The binder, a 120-residue nanobody, covered a mixed surface on an HTH hxlR-type domain-containing protein from Lactobacillales. The site comprised helices bearing leucines among charged and polar side chains, a short glycine-proline loop, and neighbouring strands. All structures and binding effects described here were computed, and none was measured.

Target sequence: MKREGTVMMEQQNQAKLCDKFVATFDILGRKWNGLIIESLLLAGPQRFKDLATRVEACSDRVLVERLKELERANILERKVGLESSRAIYQLTQRGEAMRPVMRSIHEWADEYNH

Starting binder sequence: EVQLVESGGGVVQPGGSLRLSCAASGFTVSSALMYWYRQAAGIERELIASISPGGYTKYVDSVKGRFTISRDNSENTMYLQMNSLRAEDTGLYYCAAAPTTKRRVSKLYWGQGTLVTVSS

Residues were numbered sequentially along each chain, without an antibody scheme. In the starting model, binder CDR3 residues 104 to 107 lay against the helices, CDR2 met the loop and strands, and CDR1 reached target G44, E96 and R99. Binder framework residue L47 contacted target Q93.

Design 1 added Y35F and S106T to the binder and was predicted to bind far more weakly. Binder Y35 had hydrogen-bonded to target E96 and R99, and the S106 backbone to target R99. The substitutions removed a hydroxyl at one position and added a branch beside the backbone at the other. The variant could not be placed reliably on the target, and this design alone did not show which change was responsible. The starting sequence remained the running best.

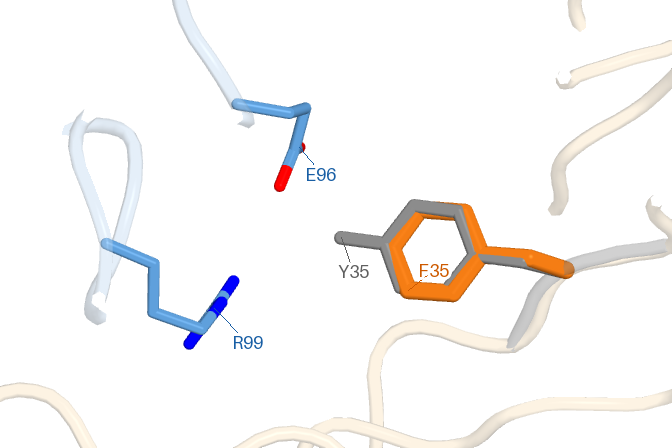
Y35F overlaid on the earlier pose near target E96 and R99, with the old side chain gray, the new one orange and target residues blue. The close-ups each come from a single predicted structure, whose polar contacts are dashed; some don't hold up in repeat predictions, and the text doesn't count them.

Design 2, carrying Y56F and K58N in CDR2, ranked above the running best for predicted binding. Binder F56 kept the tyrosine's packing on target P45 and I88 and extended it to K79 and Q90. Binder N58 exchanged a salt bridge with target E77 for hydrogen bonds to E77 and K79, while still resting on Q90. A neutral amide may have suited this pair of opposite charges better than lysine did, although neither substitution was tested alone. Both were carried forward.

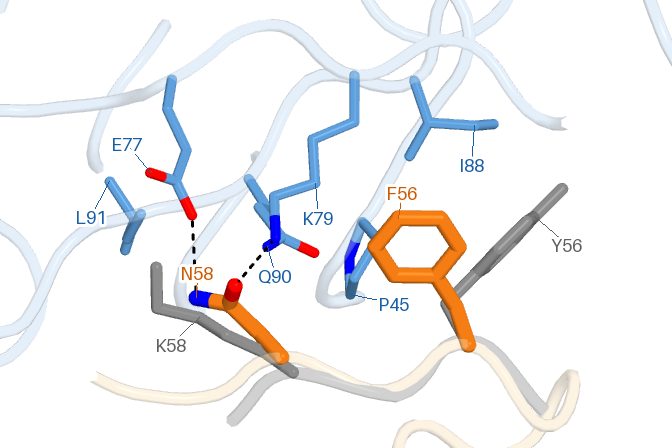
Y56F and K58N with target P45, E77, K79, I88 and Q90.

For design 3, with T100V and R103Y in CDR3, computed affinity improved over the running best. Both binder positions were peripheral before and after, with 100 grazing target L42, and 103 grazing target L42 and H106. A backbone hydrogen bond appeared elsewhere, between binder framework R45 and target Q93, but the local contacts did not explain the gain. Both substitutions were retained.

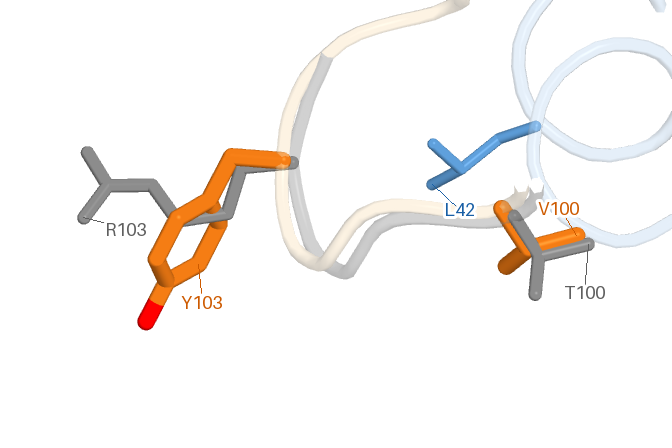
Binder T100V and R103Y beside target L42.

Design 4, the V100Y and K107F variant, was predicted to bind far worse and was dropped. Binder Y100 still only brushed target L42, and F107 lay against target R103 as the lysine had. The bond from binder R45 to target Q93 disappeared. Two new aromatic rings may have disturbed CDR3, but the contacts gave little account of so large a decline.

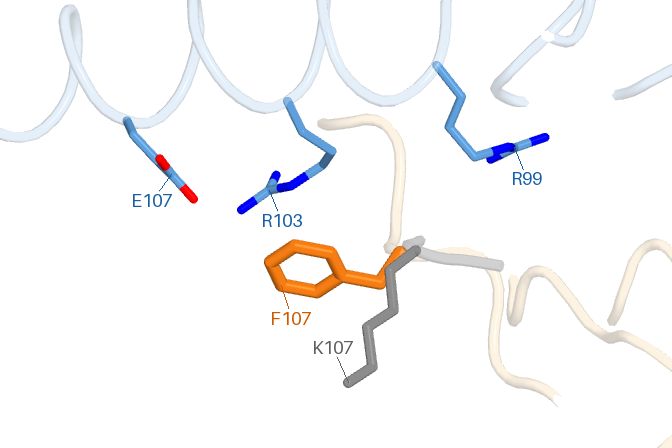
K107F with target R99, R103 and E107.

For design 5, which combined L33P and V105L, the predicted outcome was a large loss of affinity, and neither was kept. Binder L33 had rested on target A43 and G44. Binder V105 had nestled among target E38, L41, L42, R99 and R103, with a backbone hydrogen bond to the last. No dependable complex emerged. Proline could have distorted the CDR1 backbone, or leucine could have overfilled the space occupied by valine.

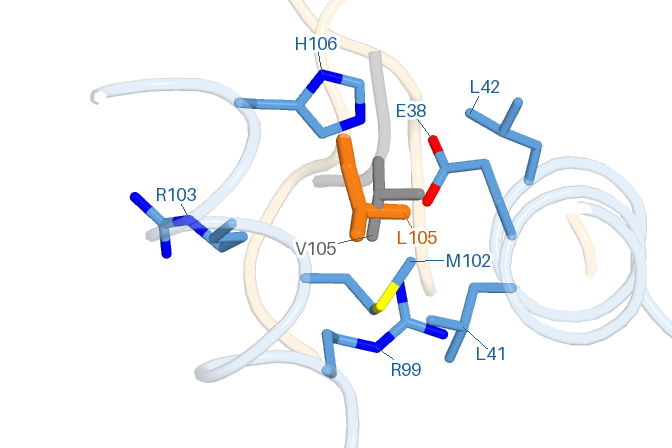
V105L among target E38, L41, L42, R99 and R103.

With N58L and Y103R, design 6 appeared in the model to bind less tightly and was set aside. In the running best, binder N58 hydrogen-bonded to target E77, K79 and Q90. Leucine, lacking polar side-chain atoms, retained only the packing on Q90. The restored binder R103 stayed peripheral. Binder R45 lost its bond to target Q93, while binder L47 and L108 gained packing on target E96 and R99, respectively. The lost hydrogen bonds at position 58 were a plausible cause, though the reversion may have contributed.

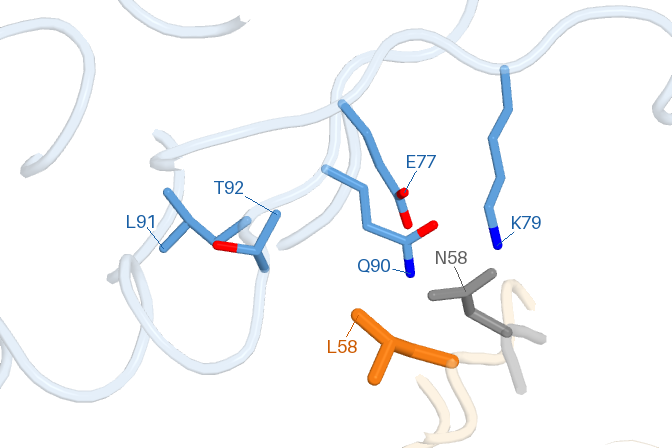
N58L with target E77, K79 and Q90.

Adding L33G and R104E in design 7 was expected to weaken binding greatly, and the running best stood. Binder R104 had packed against and hydrogen-bonded to target H106 while forming a salt bridge with target D110. Glutamate would have brought a like charge toward that aspartate, and glycine removed the side chain that had covered target A43 and G44. Either could explain why no convincing binding mode was found.

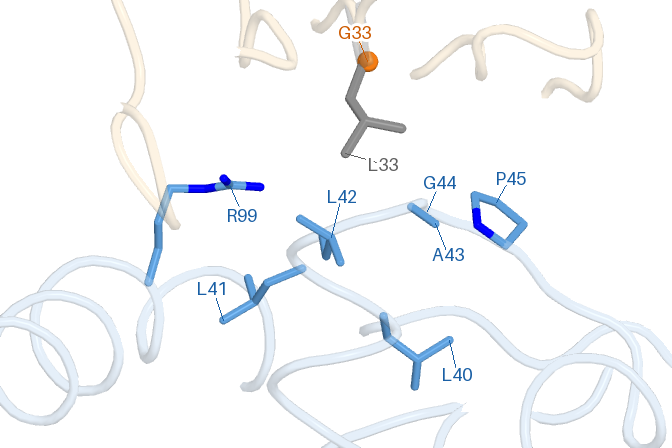
L33G overlaid on the earlier pose near target A43, G44 and P45.

Design 8, with F56M and T57D, ranked about level with the running best for predicted binding and was not adopted. Binder M56 preserved packing on target P45 and I88 but not on K79. Binder D57 kept the hydrogen bond to target K79, which ran through the backbone and so did not require threonine. A flexible hydrophobic side chain seemed able to stand in for the ring, at least in this pairing.

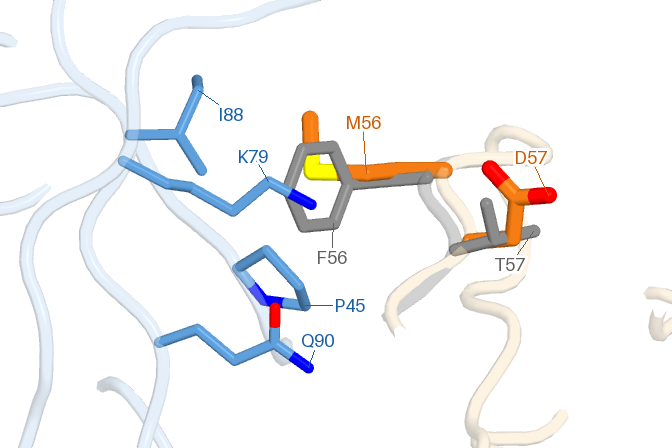
F56M and T57D with target P45, K79, I88 and Q90.

For design 9, with R104K and V105N, computed affinity fell far below that of the running best, which was retained. The variant had no trustworthy placement. Lysine kept the positive charge but lacked the arginine's broad hydrogen-bonding group for engaging target H106 and D110. Asparagine put a polar amide where binder V105 had met target L41 and L42. Burying that amide was probably costly, but the two effects could not be separated.

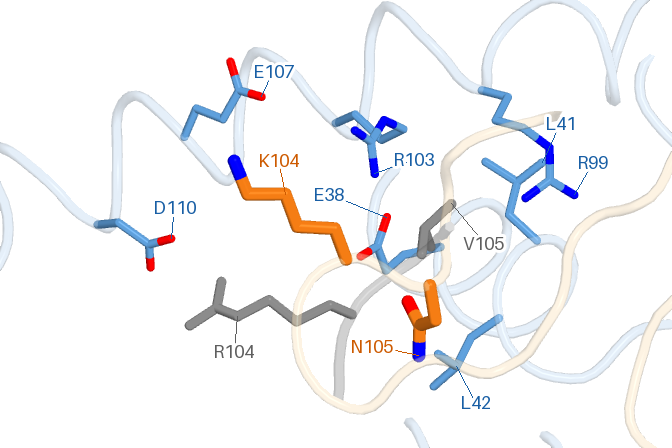
R104K and V105N overlaid on the earlier pose near target L41, L42, R99, R103 and D110.

Design 10, the L33M and S52I variant, was modelled as a far poorer binder and was discarded. Binder L33 and S52 had lain side by side on the target, the first on A43 and G44 and the second on P45. A longer or bulkier side chain may not have fitted against this turn, although without a reliable complex that remained an inference.

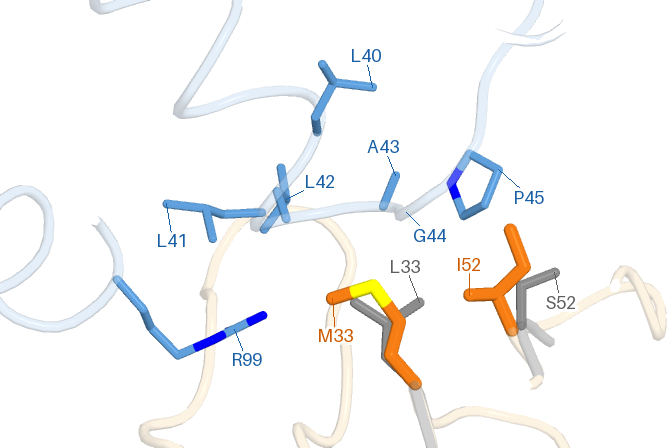
L33M and S52I overlaid on the earlier pose near target A43, G44 and P45.

Design 11 introduced S106E and L108Y, and the predicted outcome was a steep loss of affinity. Binder S106 had bonded to target R99 through its backbone, and binder L108 had only skimmed the same arginine. Although glutamate could in principle pair with arginine, the variant found no well-defined position on the target. Added bulk at either site may have displaced CDR3. Neither substitution was carried forward.

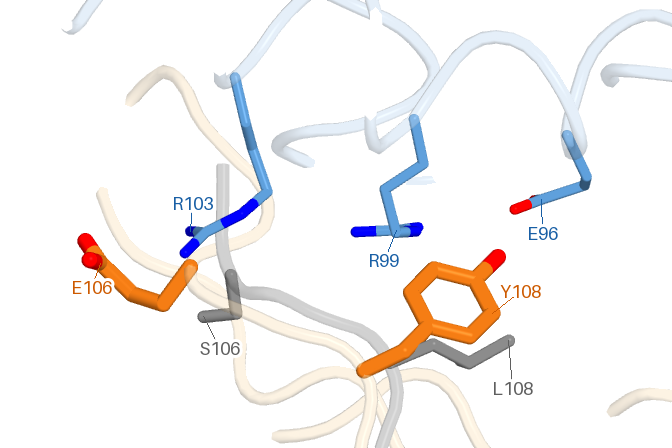
S106E and L108Y overlaid on the earlier pose near target E96, R99 and R103.

With Y35F and T57I, design 12 was predicted to bind more tightly and became the running best. Binder F35 kept its packing on target E96 but gave up the hydrogen bonds to E96 and R99. Binder I57 lost the backbone bond to target K79 and made no persistent contact. Elsewhere, binder S50 gained a hydrogen bond to target Q90, and binder K64 came near the like-charged target K79. These changes suggested a small resettling of the interface but did not clearly explain the gain. Because Y35F was tolerated here, S106T became the likelier cause of the decline in design 1, although the backgrounds differed.

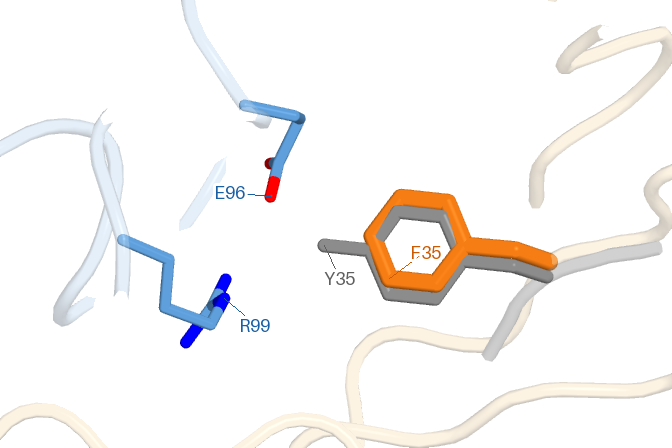
Y35F with target E96 and R99.

Adding S52T and R104F in design 13 was expected to make binding much weaker, and both were rejected. Binder T52 still touched target P45. Binder F104 lay against target H106 and D110 but could supply neither the arginine's hydrogen bond nor its salt bridge. The bond from binder S50 to target Q90 and the packing of binder F56 on target K79 were also lost. Packing alone seemed insufficient at position 104, though the extra methyl at 52 might also have shifted CDR2.

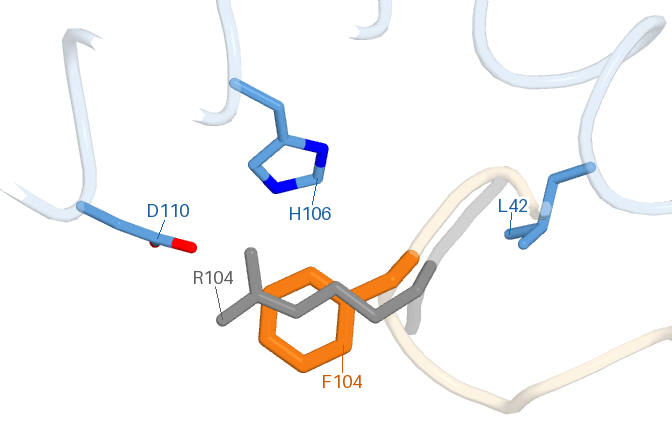
R104F with target L42, H106 and D110.

Design 14, carrying R104S and K107P, ranked far below the running best for predicted binding and was not kept. Its position on the target was unresolved. Serine was short and uncharged, so it could not reproduce the salt bridge to target D110. Proline replaced a lysine that had leaned on target R103, and it may also have constrained the CDR3 backbone unfavourably.

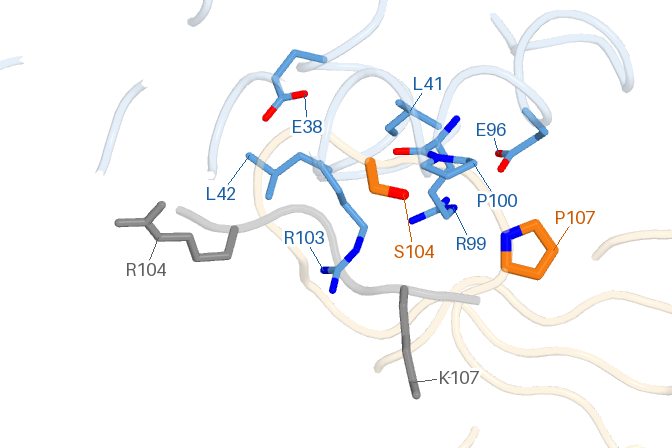
R104S and K107P overlaid on the earlier pose near target L42, R99 and R103.

For design 15, with L33G and S50T, computed affinity declined sharply, leaving the running best unchanged. Binder L33 had covered target G44, and binder S50 had hydrogen-bonded to target Q90. Threonine retained a hydroxyl, yet no credible complex resulted. Every design that replaced L33, whether with proline, glycine or methionine, had fared badly. This suggested that the shape of leucine mattered, although each carried a second substitution.

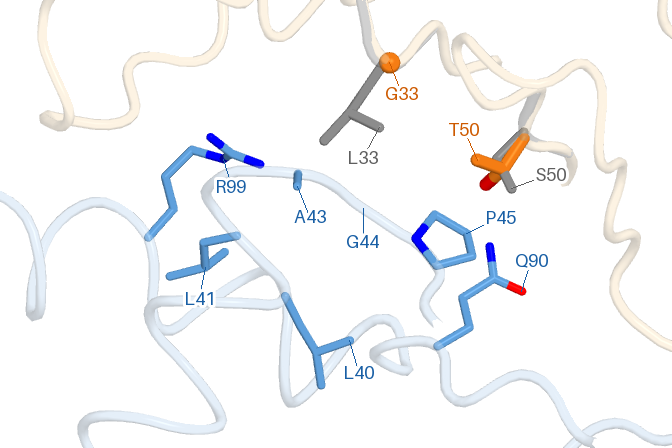
L33G and S50T overlaid on the earlier pose near target A43, G44, P45 and Q90.

Design 16, the F56Y and S106V variant, was predicted to bind far worse and was dropped. Binder F56 had contacted target P45, K79, I88 and Q90, and the binder S106 backbone had bonded to target R99, but the variant could not be positioned with confidence. Since tyrosine at 56 had been compatible with the starting complex, S106V was the more probable cause. Threonine, glutamate and valine were all larger than serine, consistent with limited room or a strict backbone geometry at position 106.

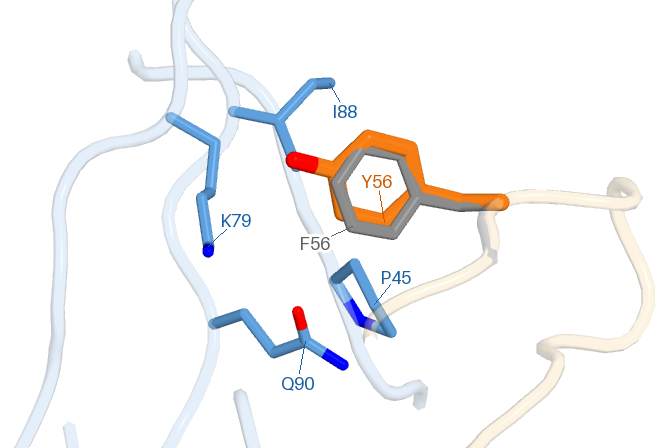
F56Y overlaid on the earlier pose near target P45, K79, I88 and Q90.

The best overall was design 12, which carried Y35F, Y56F, T57I, K58N, T100V and R103Y. It ranked far above the starting binder for predicted binding, and its interface was modelled with confidence.

Final binder sequence: EVQLVESGGGVVQPGGSLRLSCAASGFTVSSALMFWYRQAAGIERELIASISPGGFINYVDSVKGRFTISRDNSENTMYLQMNSLRAEDTGLYYCAAAPVTKYRVSKLYWGQGTLVTVSS

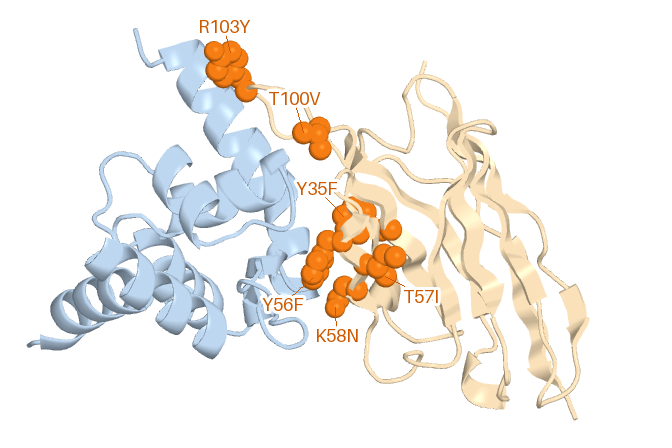
The final complex, with the target pale blue, the binder pale orange and side chains that differ from the start as orange spheres.

Taken together, the predictions favoured a binder that kept its central CDR3 contacts with the target helices. This meant arginine at 104 for target H106 and D110, a compact hydrophobic valine at 105 against target L41 and L42, and a small serine at 106 whose backbone bonded to target R99. They also favoured retaining binder K107 against target R103, binder L33 and S52 at the glycine-proline loop, and binder S50 near target Q90. On the strand side, they preferred a hydrophobic residue such as phenylalanine at binder 56, over target P45 and I88, and a neutral hydrogen-bonding residue at 58, near target E77, K79 and Q90. An aromatic ring at binder 35 served without its hydroxyl, and position 57 accepted varied side chains. Binder V100 and Y103 accompanied a gain despite little direct contact. Because substitutions always came in pairs, these preferences remained inferences. The changes to avoid, by these predictions, were replacing binder L33, R104 or V105, even conservatively, enlarging S52 or S106, and putting proline or an aromatic ring at 107.